# Fitting a nanobody to a methionine-rich site on a TfoX/Sxy family protein

A site that mixes greasy and charged side chains asks a binder to bury the former without stranding the latter away from water. The site studied here, on a TfoX/Sxy family protein from Bacillaceae, posed this problem: methionines and aromatic rings lay among lysines and arginines, mostly on strands and loops. All structures and binding effects described below were computed, and none was measured.

The target sequence was: MSAEEKYNQIAEQLKVTENASKGSMFGAKCIKINRKVFAMFFKDEMVFKLPPERQQQVLALEGVHHFEPMPGRPMKDWISVPHQGQWEELALEALNFIKVNA

The starting nanobody was: QVQLVESGGGLVQAGGSLRLSCAASGFTSDLGDVYWYRQAPGKEREWVAAIYTPAGETRYADSVKGRFTISRDNAKNTVYLQMNSLKPEDTAVYYCNVKTLTRNGEEYEYWGQGTQVTVSA

Predicted structure:
Amino acid sequence: MSAEEKYNQIAEQLKVTENASKGSMFGAKCIKINRKVFAMFFKDEMVFKLPPERQQQVLALEGVHHFEPMPGRPMKDWISVPHQGQWEELALEALNFIKVNA
Amino acid sequence: QVQLVESGGGLVQAGGSLRLSCAASGFTSDLGDVYWYRQAPGKEREWVAAIYTPAGETRYADSVKGRFTISRDNAKNTVYLQMNSLKPEDTAVYYCNVKTLTRNGEEYEYWGQGTQVTVSA
């Protein structure tokens, strides 16, 4: 399954199960809940807004890094993850985090 | 507070050129996606061009492809629209529009006041 196909599957699943919606930001696909973006598909990776403790855990994985919408300017709390096997869990975590920390 | 100010409009003869500027102020983080729109009297506002933050990818409406170029100067927080080979049908008020994402995941949309472009035959 391609990265984009996996993202599309997750986005559709969350739309149906969590009442999430699809959108775009930075020219990339994104997923929203209550008009807030919590995940994006960018350069074949998924980007998530995560709690600080989870950020530390996930950043320890190879290839995981802070999201940089502009070169040299990382967005704090937004983590880019190349590992498709982590995406479903992280998407749900990000969704729940943004709903509580409005 | 975030403000967008367009400038560079004016009166120009058909075939001429203008460069519009959209200067952004009050942003505490990166600029988001930047769009140019235009609205002629009695018409609906229409999209003209876009420049996206991640890679600076640009896109254009078919009616302006090859004639207009959008660009960004990040050091000045300014976006430009270079308009060449202007036609009377390009006459409109031109607006810049910025869509941003906060660290909390909130989408915000900002509009400038517009700048008039008038192209005479």

Residues were numbered sequentially along each chain, rather than by an antibody convention. Target residues are labelled as such, and all others belong to the binder. Each mutant was made from, and compared with, the best design up to that point, termed the reference.

## 1. G105→Q and E106→I

With G105→Q and E106→I in CDR3, predicted binding worsened. G105 had formed a backbone-to-backbone hydrogen bond with target V37, and E106 had rested against target K36. The mutant could not be placed reliably on the target, and either substitution might have been responsible.

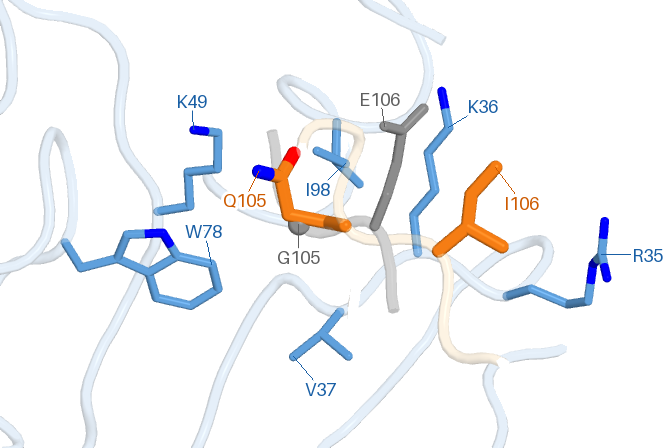
G105→Q and E106→I near target K36 and V37, with old side chains in gray, new ones in orange and target residues in blue. Here and below, any dashes link polar atoms that lie close in one sampled model; a bond that most other predictions lack is treated as absent in the text.

## 2. D30→F and D33→Y

The CDR1 pair D30→F and D33→Y seemed unfavorable to modelled binding. D30 had touched target M70 and formed a salt bridge with target R73, while D33 had lain against target F26 and hydrogen-bonded to its backbone. No dependable pose emerged, which could reflect the loss of either carboxylate or the added bulk.

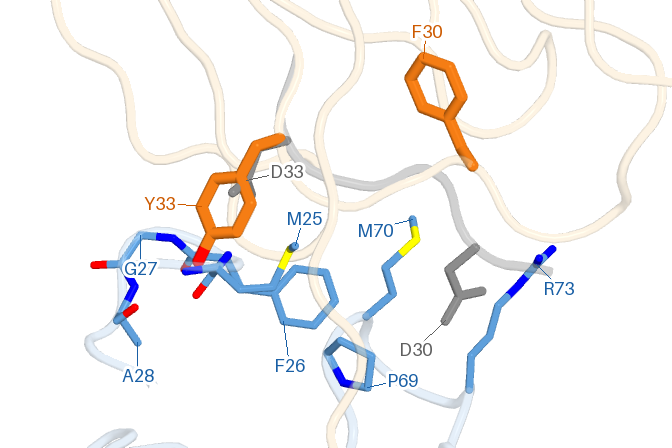
D30→F and D33→Y, laid onto the earlier pose, near target F26, M70 and R73.

## 3. D33→E

Following D33→E, the nanobody was predicted to bind more weakly, and its position became uncertain. Glutamate kept the charge but added a methylene, suggesting that the hydrogen bond to the backbone of target F26 depended on the shorter reach of aspartate.

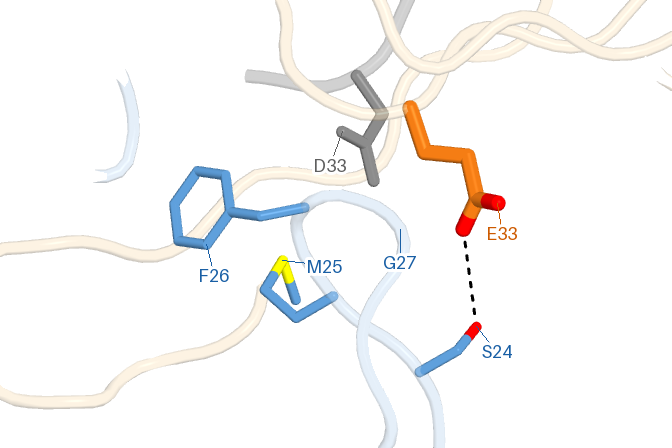
D33→E beside target M25, F26 and G27.

## 4. L31→I

L31→I left the binder on par with the reference in computed binding. Neither isomer made sustained contact with the target from this CDR1 position, consistent with the neutral result. The substitution was not retained.

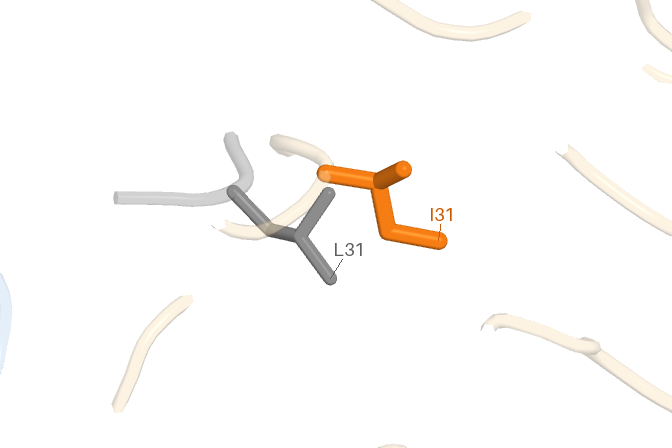
L31→I, with no target residue near enough to be drawn.

## 5. K99→P and R103→T

For K99→P with R103→T, the computed verdict was poorer binding. In CDR3, K99 had touched target M25 and hydrogen-bonded to the backbone of target S24; R103 had lain against target K76 and bonded through its own backbone to target W78. The mutant lacked a credible pose. Proline could not donate the lysine's hydrogen bond, but its effect was not separable from that of threonine.

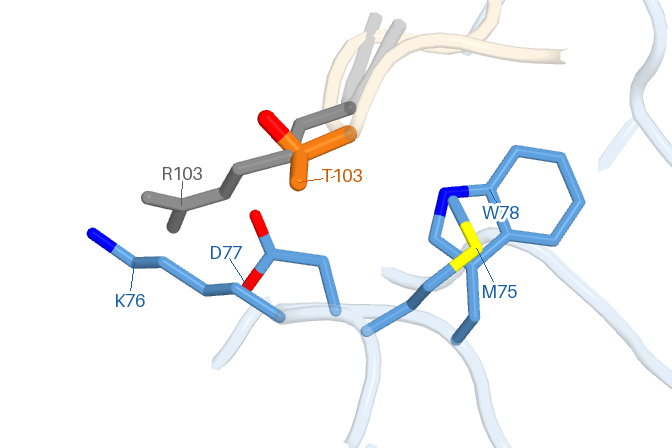
R103→T near target M75, K76 and W78.

## 6. Y52→L and L101→P

Placed in the reference, Y52→L and L101→P appeared detrimental to predicted binding. Y52 of CDR2 had covered target F26 and G27, and L101 of CDR3 had nestled among target M25, F26, V37, M75 and W78. The complex became ill-defined, perhaps because a ring was removed or because proline filled the hydrophobic patch poorly.

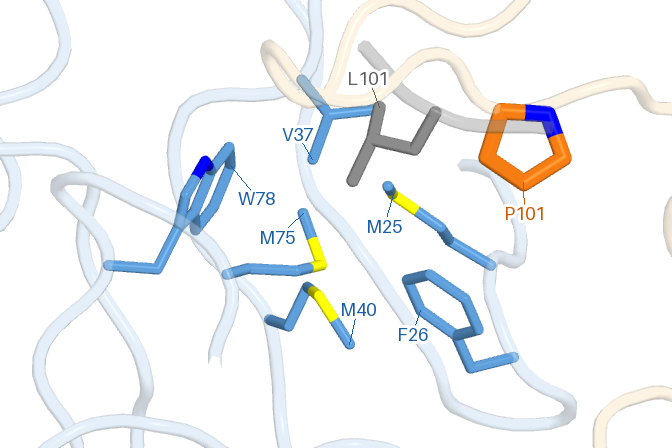
L101→P among target M25, F26, V37, M75 and W78.

## 7. G105→R

After G105→R, weaker binding was expected, and no trustworthy arrangement of the chains was found. The original hydrogen bond to target V37 involved only backbone atoms, so glycine plausibly allowed a close approach or loop conformation that a large side chain prevented.

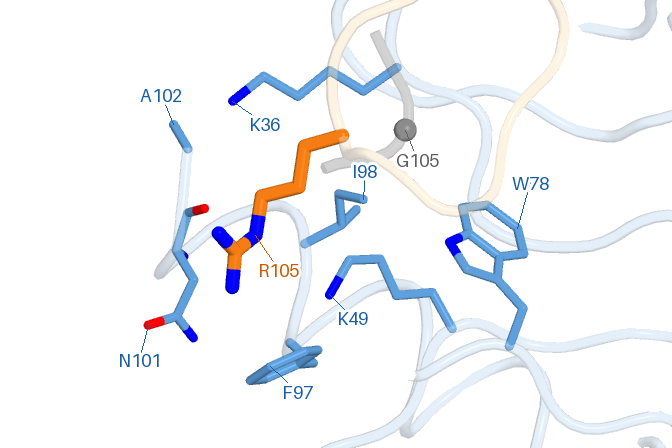
G105→R, laid onto the earlier pose, near target K36, K49, W78 and I98.

## 8. D33→N and G105→F

D33→N with G105→F made the binder inferior to the reference in modelled affinity. Both original residues had hydrogen-bonded to the target backbone, at F26 and V37 respectively. With the pose unresolved, the cost of losing a charge could not be distinguished from that of adding a ring.

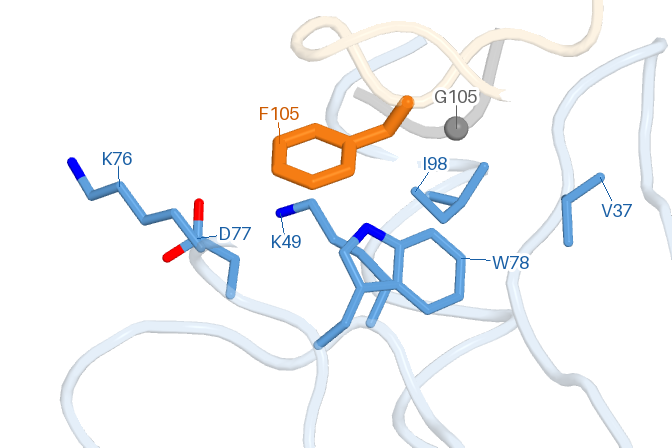
G105→F near target V37, K49 and W78.

## 9. D33→N and T102→A

With D33→N and T102→A, predicted binding declined, and placement was again uncertain. T102 had only grazed target M75 and W78. A weakened hydrogen bond from position 33 to target F26 was therefore the likelier cause, although asparagine was not tested alone.

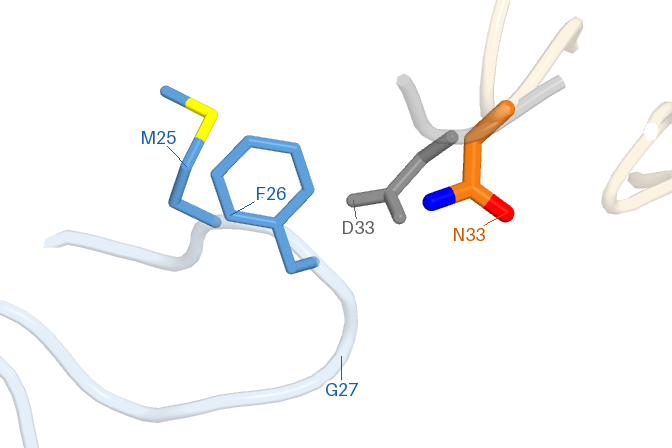
D33→N beside target M25, F26 and G27.

## 10. D33→S and L101→Y

D33→S combined with L101→Y seemed to harm computed binding, leaving no convincing pose. Serine may have fallen short of the backbone of target F26, or tyrosine may have crowded the space between target M25, V37 and M75. The starting design remained the reference.

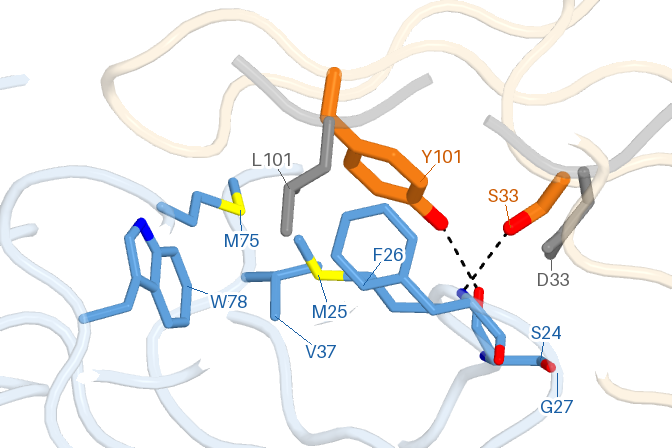
D33→S and L101→Y near target M25, F26, V37 and M75.

## 11. T53→P

Following T53→P in CDR2, the nanobody was predicted to bind more strongly. Threonine had touched target F26, P69 and M70, of which proline retained F26 and M70. Elsewhere, D33 reached target M25 and the R103 backbone gained a hydrogen bond to target K49, while P54 left target F26. Since proline added no contact itself, it may have acted by stiffening the loop in a suitable shape. This mutant became the reference.

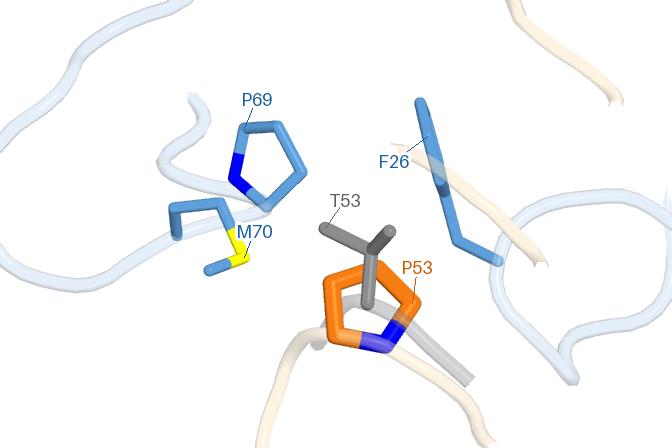
T53→P beside target F26, P69 and M70.

## 12. L101→Q

L101→Q rendered the binder far inferior to the reference in predicted affinity. Leucine had been surrounded by target M25, F26, V37, M40 and M75, whereas the mutant had no reliable placement. Burying a polar amide there would probably have cost hydration without supplying good hydrogen-bond partners.

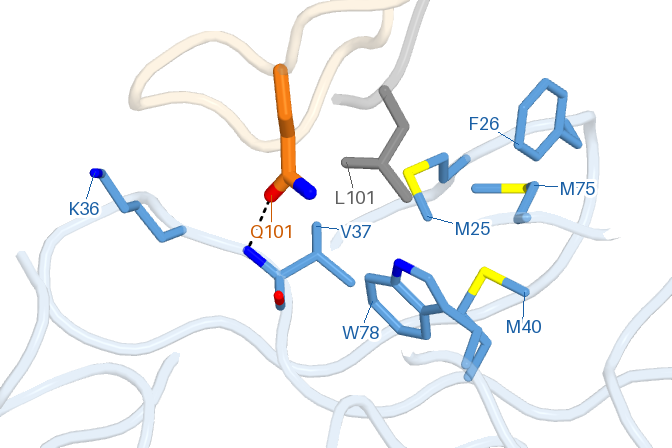
L101→Q among target M25, F26, V37, M40 and M75.

## 13. D33→T and G105→F

With D33→T and G105→F, modelled binding worsened sharply, and the geometry of the complex was left in doubt. The residues that had hydrogen-bonded to target F26 and V37 were both replaced. The earlier single substitutions suggested that either position could have contributed.

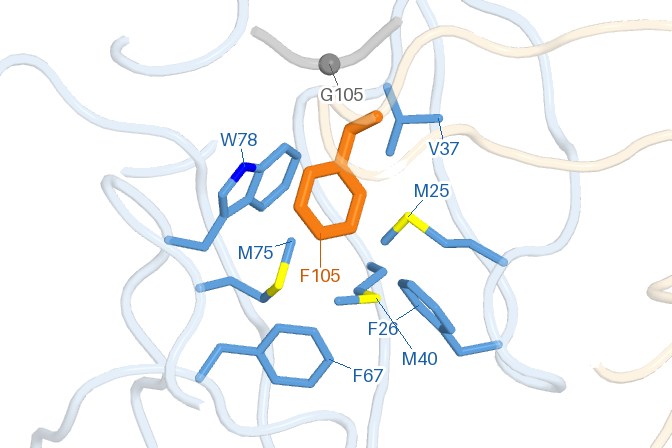
G105→F with target M25, F26, V37 and W78.

## 14. S29→G and L101→V

S29→G with L101→V appeared unfavorable to predicted binding. Position 29 made no lasting target contact before or after. Valine still touched target M25, F26 and V37 but no longer reached target M40 or M75. It seemed suitably nonpolar but too short, although a contribution from glycine in CDR1 could not be excluded.

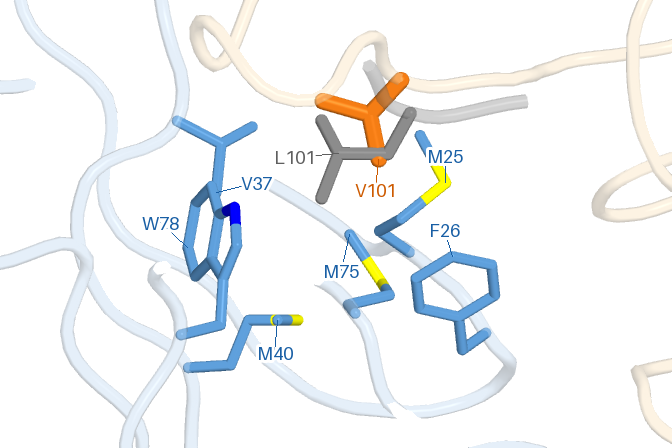
L101→V near target M25, F26, V37, M40 and M75.

## 15. Y52→G

After Y52→G, the nanobody was expected to bind much more weakly. The tyrosine had lain against target F26 and G27, and without it no pose was well supported. Removing the ring probably uncovered that loop and may also have loosened CDR2.

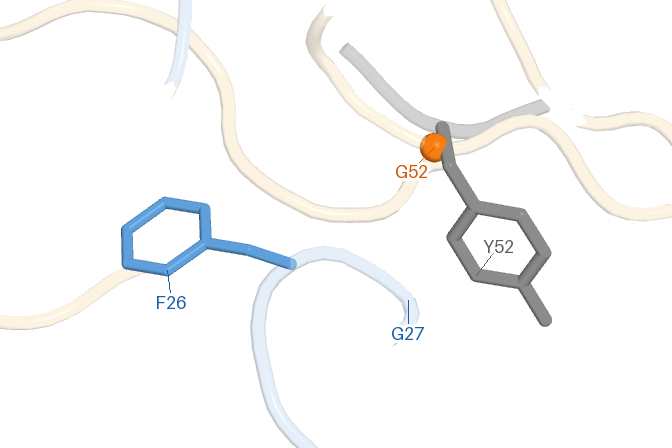
Y52→G beside target F26 and G27.

## 16. L31→F and Y52→F

L31→F and Y52→F made the binder superior to the reference in computed binding. Unlike leucine or isoleucine, F31 engaged target F26, P69, M70 and R73. F52 preserved the contacts with target F26 and G27 without a hydroxyl, and R59 also met target G27. The new aromatic contacts at position 31 offered the readiest explanation, though neither substitution was isolated. Both were carried forward.

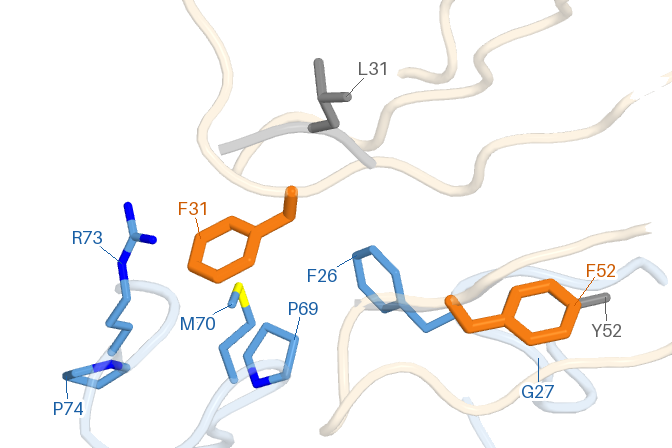
L31→F and Y52→F, with the old binder laid onto the new pose, near target F26, G27, P69, M70 and R73.

## 17. V34→L and A55→I

With V34→L and A55→I, predicted binding improved. Neither residue at position 34 engaged the target consistently, whereas I55 reached target G27 and F42, which alanine had not. P54 gained contact with target P69, while P53 withdrew from target F26 and R59 from target G27. Extra hydrophobic burial by isoleucine was a plausible cause, but L34 might have helped indirectly. Both entered the reference.

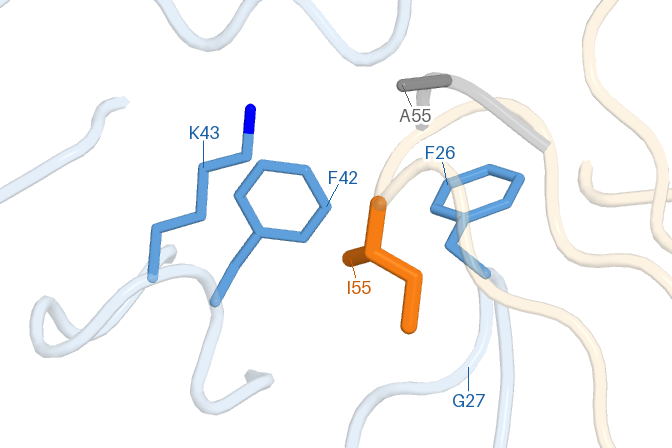
A55→I, with the old binder laid onto the new pose, near target G27 and F42.

## 18. R103→P

R103→P seemed favorable to modelled binding. Arginine had held its positive charge close to target K76. Proline gave up that contact, met target M75 and kept the backbone hydrogen bonds to target K49 and W78. Relief of repulsion and a stiffer CDR3 may both have helped; threonine had also removed the charge, but any benefit could have been masked by K99→P. P103 was retained.

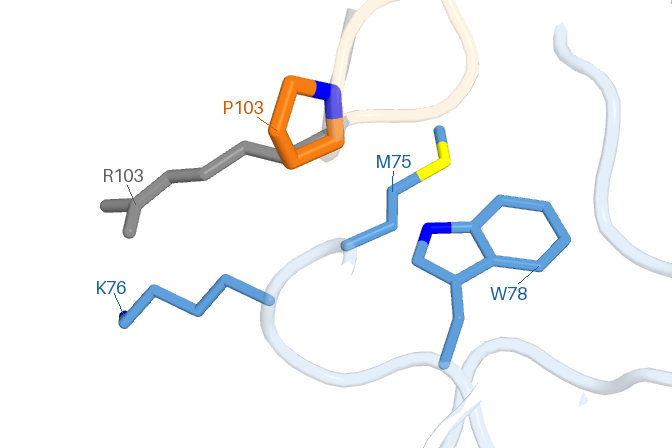
R103→P beside target M75, K76 and W78.

## 19. P54→V and N104→D

Following P54→V and N104→D, weaker binding was predicted. Valine kept the contacts with target F26, F42 and P69 but lost target M70, as did P53, although K99 regained its hydrogen bond to target S24. Position 104 only brushed target K36, K49 and I98 in either form. Retreat from target M70 may have been responsible, but the added charge was not tested separately. Neither substitution was kept.

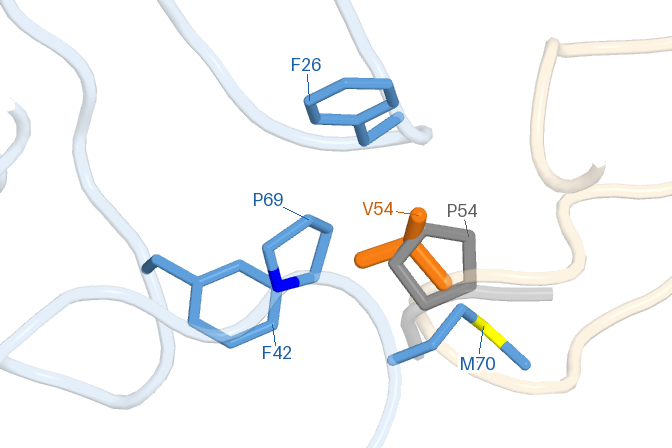
P54→V near target F26, F42, P69 and M70.

## The resulting design and the preferences of the site

The best design was mutant 18, which carried L31→F, V34→L, Y52→F, T53→P, A55→I and R103→P and was predicted to bind far better than the starting nanobody.

Its sequence was: QVQLVESGGGLVQAGGSLRLSCAASGFTSDFGDLYWYRQAPGKEREWVAAIFPPIGETRYADSVKGRFTISRDNAKNTVYLQMNSLKPEDTAVYYCNVKTLTPNGEEYEYWGQGTQVTVSA

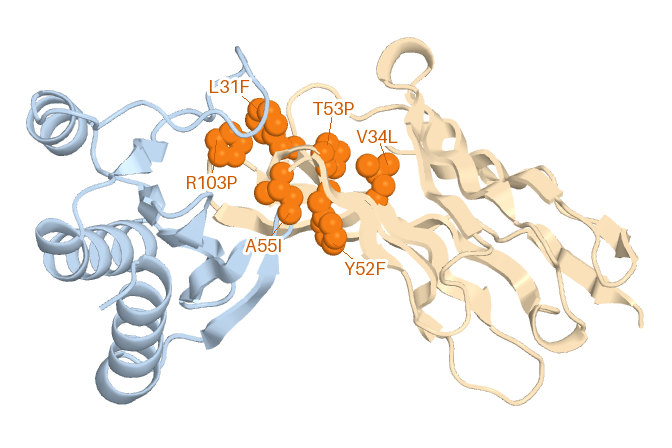
The whole final complex, with the target in pale blue, the binder in pale orange and side chains differing from the start as orange spheres.

In this confidently modelled interface, all three CDRs converged on target F26. The predictions favored nonpolar side chains around it: leucine at 101 among target M25, V37 and M75, phenylalanine at 31 against target P69 and M70, and an aromatic ring at 52 over target F26 and G27. They also favored prolines at 53 and 54 beside target M70, isoleucine at 55 against target F42, and proline at 103, bonded through its backbone to target K49 and W78. Support for F31, P54 and I55 came only from paired substitutions.

Among the polar contacts, the predictions favored keeping aspartate at 33 and glycine at 105, which hydrogen-bonded to the backbone of target F26 and V37, respectively. The salt bridge from E107 to target K32 persisted but was never probed. The calculations argued against lengthening the aspartate, adding bulk at 105, stripping the side chain from 52, or placing a polar or shorter residue at 101, and they suggested keeping positive charge away from target K76.